Mutating a nanobody against Protein C10

The target is Protein C10 from Suessiales, possibly a single domain of it: MAAPAMPTITPELAGQMVDKAIVALEDEATKKKVEEIITKAKEAEPEDQVKRQMLMMQEILPLAKSVVGDSWKEWGVTEENAMMVMMQVQMMAMMDPVLQPKAAKVMSFVQGQVGA

The starting binder is a 126-residue nanobody: EVQLVESGGGLVQPGGSLRLSCAASGRGFTIILMAWYRQAPGKGRELVAGIDNDGRTNYADSVKGRFTISRDNAKNTLYLQMNSLRPEDTAVYYCVALVRDLSRRNRGGGRTSLYWGQGTLVTVSS

Computed backbone of the complex, before any changes:
Amino acid sequence: MAAPAMPTITPELAGQMVDKAIVALEDEATKKKVEEIITKAKEAEPEDQVKRQMLMMQEILPLAKSVVGDSWKEWGVTEENAMMVMMQVQMMAMMDPVLQPKAAKVMSFVQGQVGA
Amino acid sequence: EVQLVESGGGLVQPGGSLRLSCAASGRGFTIILMAWYRQAPGKGRELVAGIDNDGRTNYADSVKGRFTISRDNAKNTLYLQMNSLRPEDTAVYYCVALVRDLSRRNRGGGRTSLYWGQGTLVTVSS
Repeated sequence: MAAPAMPTITPELAGQMVDKAIVALEDEATKKKVEEIITKAKEAEPEDQVKRQMLMMQEILPLAKSVVGDSWKEWGVTEENAMMVMMQVQMMAMMDPVLQPKAAKVMSFVQGQVGA
Repeated sequence: EVQLVESGGGLVQPGGSLRLSCAASGRGFTIILMAWYRQAPGKGRELVAGIDNDGRTNYADSVKGRFTISRDNAKNTLYLQMNSLRPEDTAVYYCVALVRDLSRRNRGGGRTSLYWGQGTLVTVSS
């Protein structure tokens, strides 16, 4: 199955994406919305992680788009590629000691993992 | 197109060891980064370890000192040596590759793609 078209993600762009995500999650209103989305998805699909992640993505993507604003389009992120973009950024940031803990924190919230 | 095939999972007692392998095959790509993710029951996927083209490695805190990622570039094979296994390491382990796809010449600039294997189950139990 063909992957969706992806933007070229440089280390600098990955850093910008992670930084914007961290700033967004520092906003308590945004943090609460993410937590509500995760809780709702866990309640709806407690045993099927694939369905749970799909439900979370359906609500997380509009929130992310509204928070990031015009940068979303400038980065070439679409609804079709957003999950793959996020995971690619996570992998790229893992080799950057400054960004790695930040990216891991963001992924913990987005994937519905229990945070530390 | 890239295919990733994991092997080496199984049942092992606490304190034991396993070595996972992931063979990458296909044409028209350059591997940029490879990683292992795992998914424990009732949890999301967790990045465990990664290795880039220069051989730089990084690990999740929960596995540092116990797991070693390595890569044989000649064979396009990724390994994860898992020592001192604990019950909380029980999960399906996935091989993941970030590649530059060279087969799509009409896209301008290189295109990157993320490929996942099917997973291999590791169970750590008495």

The site is a largely helical, methionine-rich surface beside the target's N-terminal loop. At the start, the binder's three variable loops (CDR1 to CDR3) and its framework residues Tyr37, Leu47 and Trp116 cover target Met87, Gln88, Gln90, Met91, Met94 and Met95. All structures and changes in binding are computed, and none has been checked by experiment.

Numbering runs sequentially along each chain rather than by an antibody scheme. Mutated residues always belong to the binder, and the residues they touch to the target. Each mutant is made from, and compared with, the best design so far, called the reference.

1. Q: Asp52 rests on Met95, Asn58 lies against Met94 and hydrogen-bonds to its backbone, Arg100 has no steady partner, and Arg111 bonds to the Ala3 backbone. Does changing Asp52 to Ser, Asn58 to Gly, Arg100 to Ile and Arg111 to Phe improve predicted binding, or is it a liability?

A: It's a predicted liability. The mutant has no reliable modelled pose, so contacts cannot show which mutation is responsible.

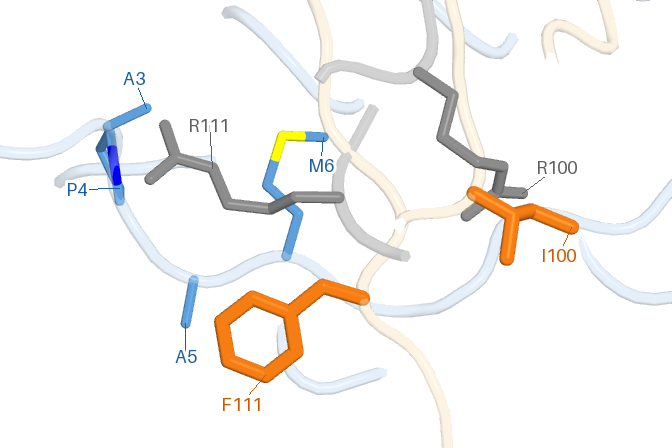
Arg111 to Phe and Arg100 to Ile, with old side chains gray, new ones orange, and target Ala3 through Met6 blue. The close-ups each come from a single predicted structure, whose polar contacts are dashed; some don't hold up in repeat predictions, and the text doesn't count them.

2. Q: Asp52 and Asn58 meet Met95 and Met94, respectively. Does changing Asp52 to Arg and Asn58 to Tyr bring about stronger predicted binding than the reference's?

A: No, predicted binding weakens. The new contacts are uncertain, but two larger side chains may crowd CDR2 against the helix.

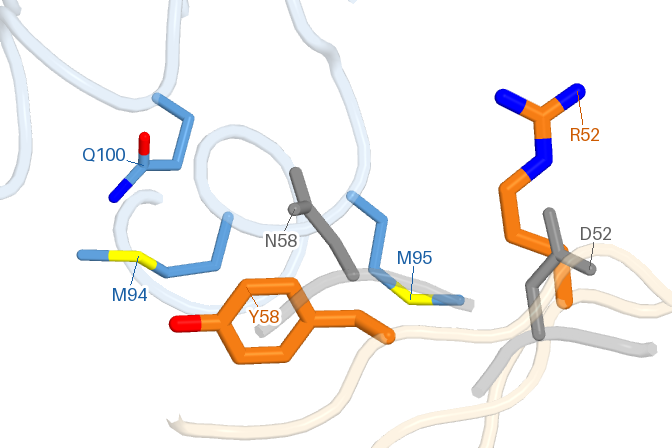
Asn58 to Tyr and Asp52 to Arg, with target Met94, Met95 and Gln100.

3. Q: In CDR3, Val96 touches Met91 and Leu98 touches Gln88. How should a mutant with Val96 to Met and Leu98 to Thr rank in predicted binding?

A: Below the reference. It cannot be placed with confidence; the shorter, polar threonine may cover Gln88 less well than leucine does.

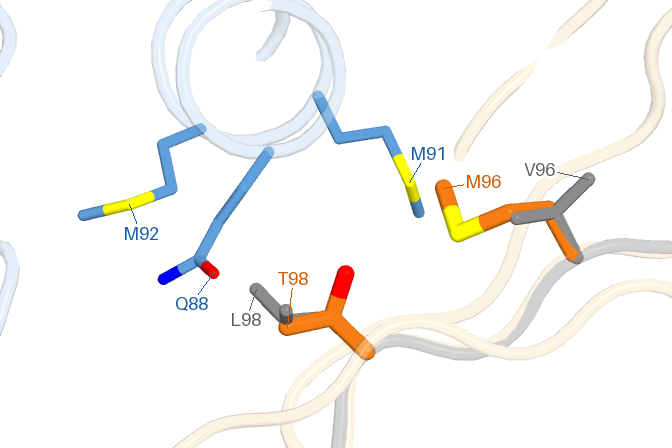
Leu98 to Thr and Val96 to Met, overlaid on the reference pose, with target Gln88, Met91 and Met92.

4. Q: Ala35 grazes Met91, Gly50 grazes Met94 and Met95, Thr57 just reaches Met95, and Leu114 sits against Met87 and Met91. With Ala35 to Phe, Gly50 to His, Thr57 to Met and Leu114 to Ile, would binding suffer?

A: Yes, it is predicted to suffer. No dependable pose emerges, perhaps because rings at 35 and 50 need more room than the helix leaves.

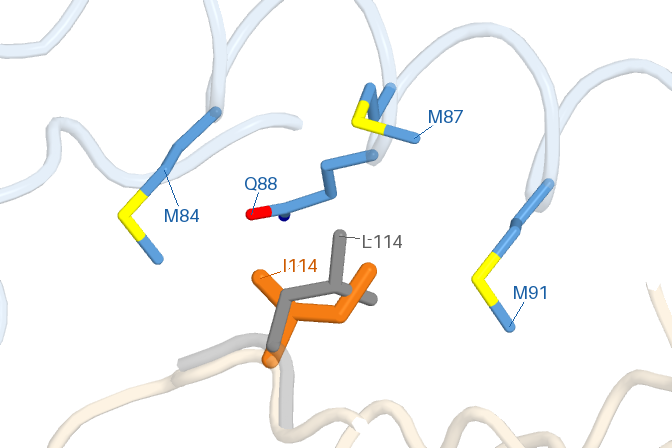
Leu114 to Ile, overlaid on the reference pose, with target Met84, Met87, Gln88 and Met91.

5. Q: In CDR3, Thr112 hydrogen-bonds to Gln88, while Ser113 has no lasting contact. Is a mutant with Thr112 to Ser and Ser113 to Tyr worse at binding than the reference?

A: No, it is predicted to be far better, and becomes the reference. Ser112 pairs backbone to backbone with Met6 and hydrogen-bonds to Thr8, Tyr113 lies on Pro4 and Ala5, and binder Leu114 gains Met6. Aromatic rings suit proline surfaces, and together the mutations probably fasten CDR3 along the target's N-terminal loop.

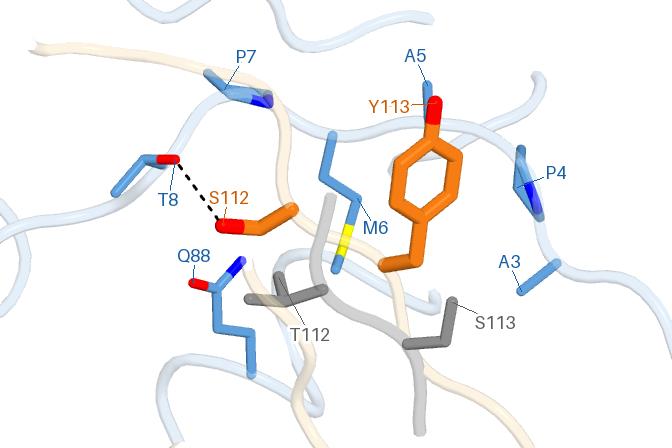
Thr112 to Ser and Ser113 to Tyr, with target Ala3 through Thr8 and Gln88.

6. Q: Arg56 in CDR2 brushes Met95, and Ser112 bonds to Met6 and Thr8. Does changing Arg56 to Tyr and Ser112 to Gly improve binding, or is it a liability?

A: It's a large predicted liability. The pose is uncertain, but glycine removes serine's hydroxyl and may loosen the paired backbone. Tyr56 could also contribute.

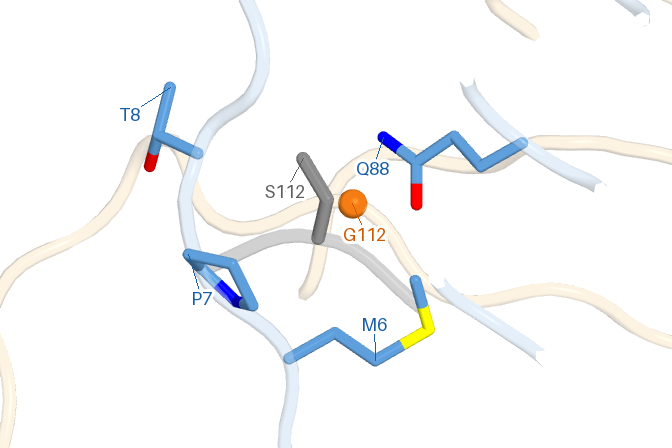
Ser112 to Gly, with target Met6, Pro7, Thr8 and Gln88.

7. Q: Gly110 pairs with the Thr8 backbone, beside Ser112's bonds to Met6 and Thr8. Does changing Gly110 to Pro and Ser112 to Arg bring about stronger binding?

A: No; predicted binding roughly matches the reference, which stays. Pro110 keeps a backbone bond to Thr8, while Arg112 retains the Met6 pairing, leans on Thr8 and hydrogen-bonds to Gln88. Preserved backbone bonding may explain why such different side chains are tolerated.

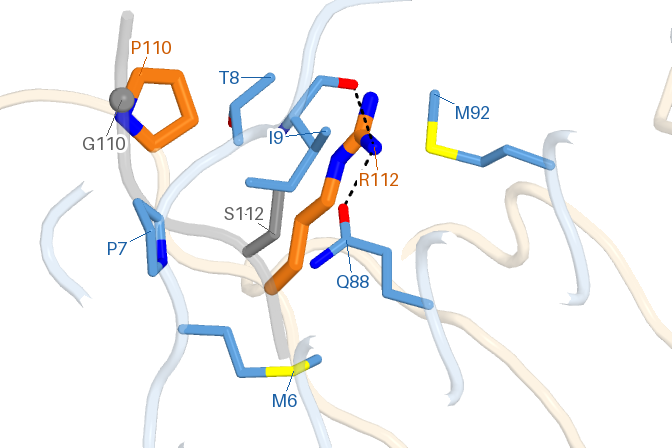
Ser112 to Arg and Gly110 to Pro, with target Met6 through Ile9, Gln88 and Met92.

8. Q: Val96 still rests on Met91, and Leu98 on Gln88. Where should a mutant with Val96 to Ile and Leu98 to Asn rank in predicted binding?

A: Below the reference. Both contacts persist, Asn98 adds a hydrogen bond to Gln88, and binder Leu47 gains Met91. However, binder Tyr37 and Ser112 lose their bonds to Gln90 and Thr8, and binder Leu114 leaves Met6. These losses elsewhere seem to outweigh the gains.

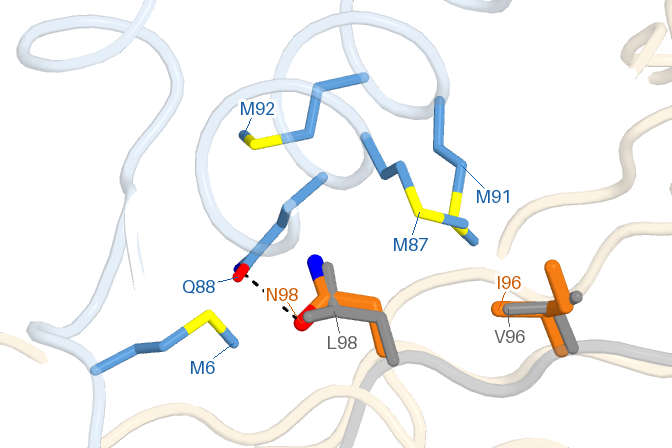
Leu98 to Asn and Val96 to Ile, with target Met6, Met87, Gln88, Met91 and Met92.

9. Q: Met34 skims Met91, Leu98 meets Gln88, Ser112 bonds to Met6 and Thr8, and Tyr113 covers Pro4 and Ala5. With Met34 to Phe, Leu98 to Tyr, Ser112 to Phe and Tyr113 to Asn, would binding suffer?

A: Yes, predicted binding suffers greatly, and no clear pose emerges. Losing both the hydroxyl at 112 and the ring at 113 plausibly releases the target's loop.

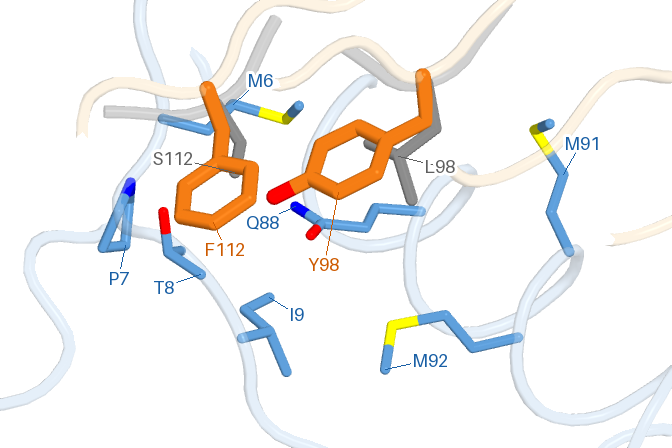
Ser112 to Phe and Leu98 to Tyr, overlaid on the reference pose, with target Met6 through Ile9, Gln88 and Met91.

10. Q: Ile51 and Arg56 brush Met95, Asn58 bonds to Met94, and Tyr113 covers Pro4 and Ala5. Is a mutant with Ile51 to Leu, Arg56 to Tyr, Asn58 to Arg and Tyr113 to Val worse at binding than the reference?

A: Yes, it is computed to be far worse. Its contacts are unresolved, though bulk at 58 and the missing ring at 113 are possible causes.

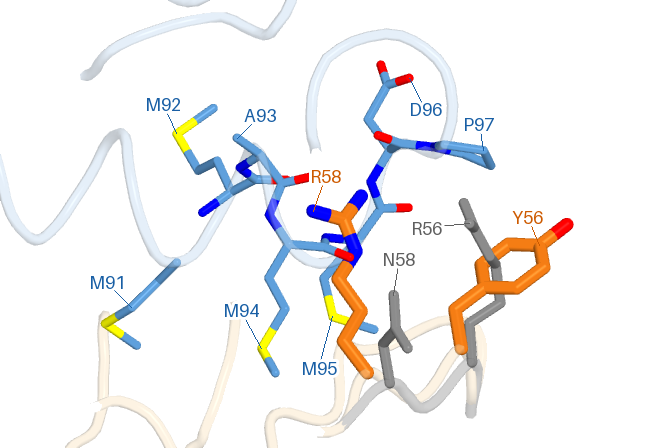
Asn58 to Arg and Arg56 to Tyr, overlaid on the reference pose, with target Met91 through Pro97.

11. Q: Asn58 touches Met94 and bonds to its backbone, while Arg111 now rests on Ala5. Does changing Asn58 to Gly and Arg111 to Phe improve binding, or is it a liability?

A: It improves predicted binding, and both mutations are kept. Phe111 covers Ala5 and Met6, while Gly58 only grazes Met94 and Met95. Binder Leu47 gains Met91 as binder Val96 loses it, and binder Ser112 settles against Met6. Added nonpolar contact may repay the lost hydrogen bond. Both mutations also appear in mutant 1, so their companions or the earlier CDR3 probably explain that loss.

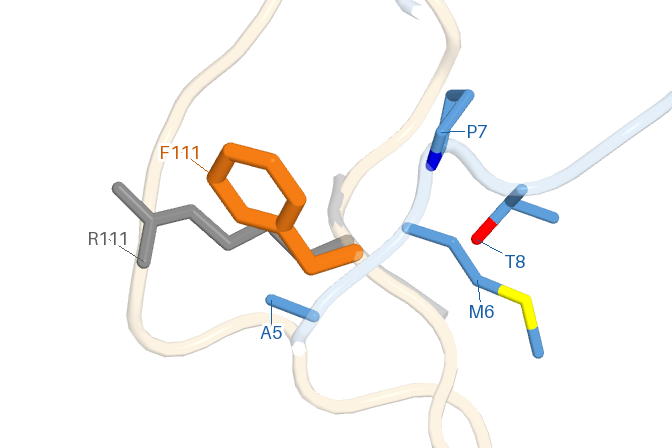
Arg111 to Phe, with target Ala5 through Thr8.

12. Q: Ala35 lightly touches Met91, as Thr57 does Met94 and Met95. Does changing Ala35 to Met and Thr57 to Trp bring about stronger binding?

A: No, predicted binding weakens sharply. There is no trustworthy pose, but the larger side chains may not fit: light contact need not mean spare room.

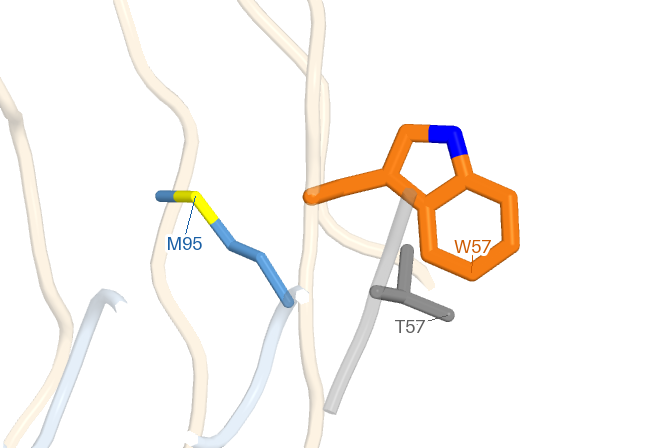
Thr57 to Trp, with target Met95.

13. Q: In CDR1, Leu33 nestles among Met91, Met92 and Met95, and Ala35 skims Met91. How should a mutant with Leu33 to Val and Ala35 to Met rank in predicted binding?

A: Far below the reference, with its placement uncertain. Valine may be too short to span the methionines, and the recurrence of Met35 in a losing mutant suggests crowding.

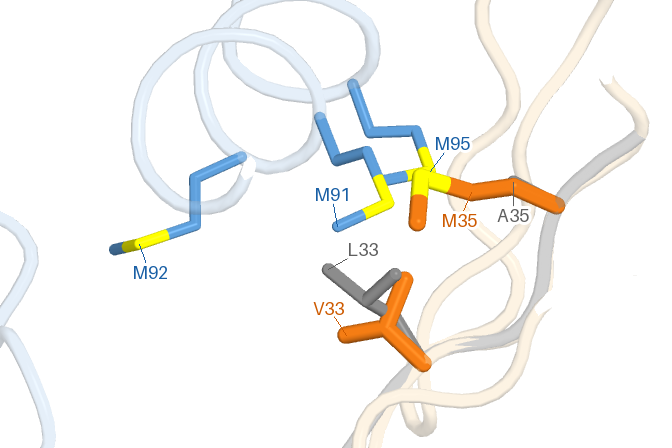
Leu33 to Val and Ala35 to Met, overlaid on the reference pose, with target Met91, Met92 and Met95.

14. Q: Arg56 brushes Met95, Asp96 and Pro97, Leu98 meets Gln88, Phe111 covers Ala5 and Met6, and Ser112 bonds to Met6 and Thr8. With Arg56 to Ile, Leu98 to Pro, Phe111 to Asn and Ser112 to Glu, would binding suffer?

A: Yes, it is expected to suffer badly. No reliable contacts can be assigned; proline may distort CDR3, and Asn111 and Glu112 may be too polar for the largely nonpolar target loop.

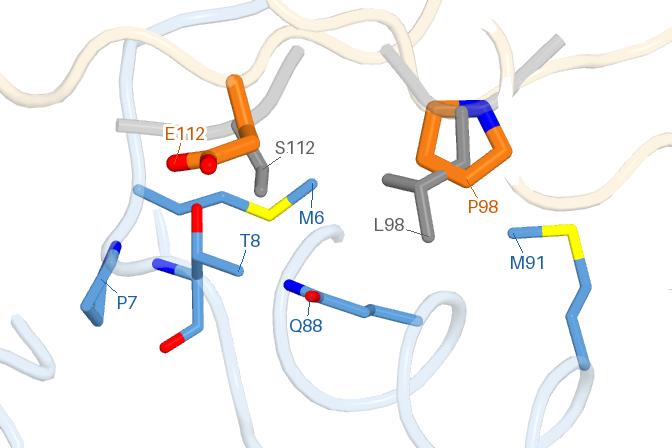
Ser112 to Glu and Leu98 to Pro, overlaid on the reference pose, with target Met6 through Thr8, Gln88 and Met91.

15. Q: Gly50 and Gly58 graze Met94 and Met95, Ile51 grazes Met95, and Leu98 lies on Gln88. Is a mutant with Gly50 to Thr, Ile51 to Val, Gly58 to Glu and Leu98 to Arg worse at binding than the reference?

A: Yes, it is predicted to be far worse. The pose is doubtful, but extra bulk and charge probably suit the methionine surface poorly.

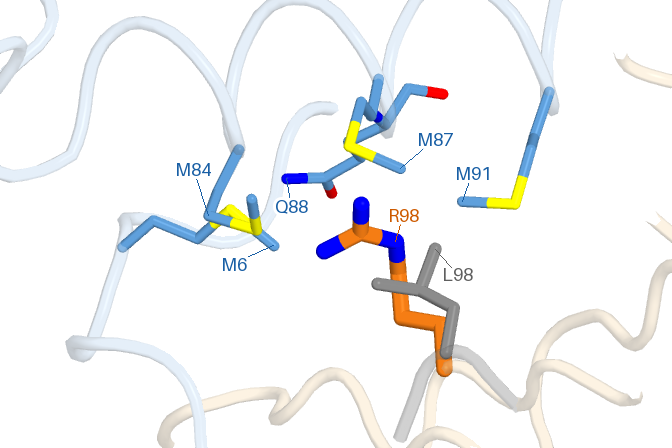
Leu98 to Arg, overlaid on the reference pose, with target Met6, Met84, Met87, Gln88 and Met91.

16. Q: Asp52 now just reaches Met95, Gly108 has no steady partner, Gly110 pairs with the Thr8 backbone, and Phe111 covers Ala5 and Met6. Does changing Asp52 to Leu, Gly108 to Tyr, Gly110 to Met and Phe111 to Tyr improve binding, or is it a liability?

A: It's a large predicted liability. Leu52 meets Met92 and Met95, and Tyr108 finds no partner. Met110 touches Thr8 without the hydrogen bonds, and Tyr111 keeps only Ala5. Binder Ser112 shifts its packing from Met6 to Thr8, and binder Leu114 loses Met87. A looser CDR3 likely costs more than Leu52 adds.

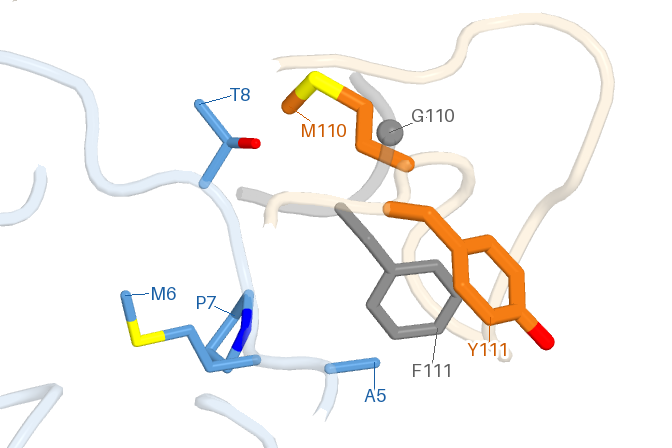
Phe111 to Tyr and Gly110 to Met, with target Ala5 through Thr8.

17. Q: Ile32 skims Thr8, and Leu33 meets Met91, Met92 and Met95. Phe111 covers Ala5 and Met6, and Leu114 touches Met6, Met84, Met87 and Met91. Does changing Ile32 to Lys, Leu33 to Ile, Phe111 to Ile and Leu114 to Ile bring about stronger binding?

A: Yes, stronger binding is predicted, and all four are kept. Lys32 has no steady contact, while Ile33 and Ile114 retain their methionine partners. Ile111 keeps Ala5 and trades Met6 for a backbone hydrogen bond to Thr8, and binder Tyr113 regains Pro4. Isoleucine favors extended backbones, which may help CDR3 follow the target's loop, though no single mutation can be credited.

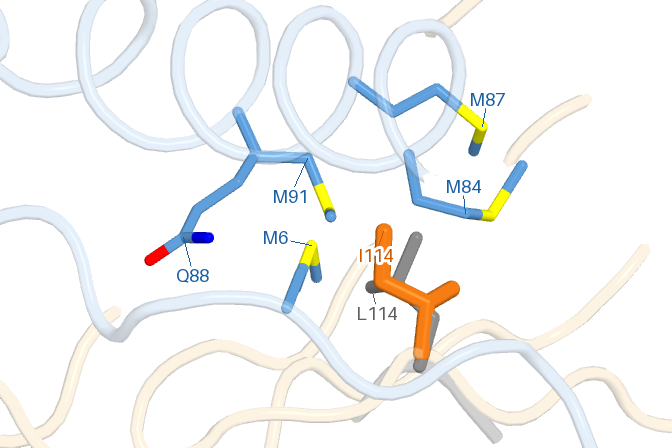
Leu114 to Ile, with target Met6, Met84, Met87, Gln88 and Met91.

Mutant 17 is the best design overall, predicted to bind far better than the start: EVQLVESGGGLVQPGGSLRLSCAASGRGFTIKIMAWYRQAPGKGRELVAGIDNDGRTGYADSVKGRFTISRDNAKNTLYLQMNSLRPEDTAVYYCVALVRDLSRRNRGGGISYIYWGQGTLVTVSS

It carries Ile32 to Lys, Leu33 to Ile, Asn58 to Gly, Arg111 to Ile, Thr112 to Ser, Ser113 to Tyr and Leu114 to Ile.

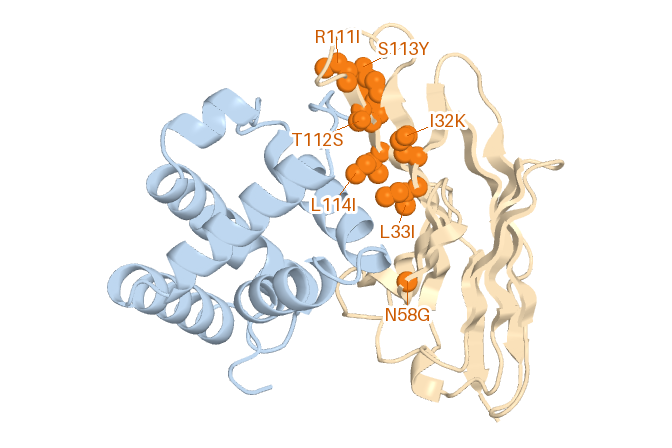
The final complex, with the target pale blue, the binder pale orange, and side chains that differ from the start as orange spheres.

The predictions favor a binder that covers the target's methionines with nonpolar side chains: aliphatic Ile33, Leu47 and Ile114, and aromatic Tyr37 and Trp116, with Tyr37 also hydrogen-bonding to target Gln90. They also favor a CDR3 that follows target Pro4 through Thr8, using backbone bonds from binder positions 110 to 112, a nonpolar residue at 111, serine at 112 and tyrosine at 113.

They disfavor enlarging binder Ala35 or Gly50, placing large residues at 58, replacing Leu98 against target Gln88, and giving up backbone bonds to the target's loop. Because every mutant combines mutations, each preference remains an inference.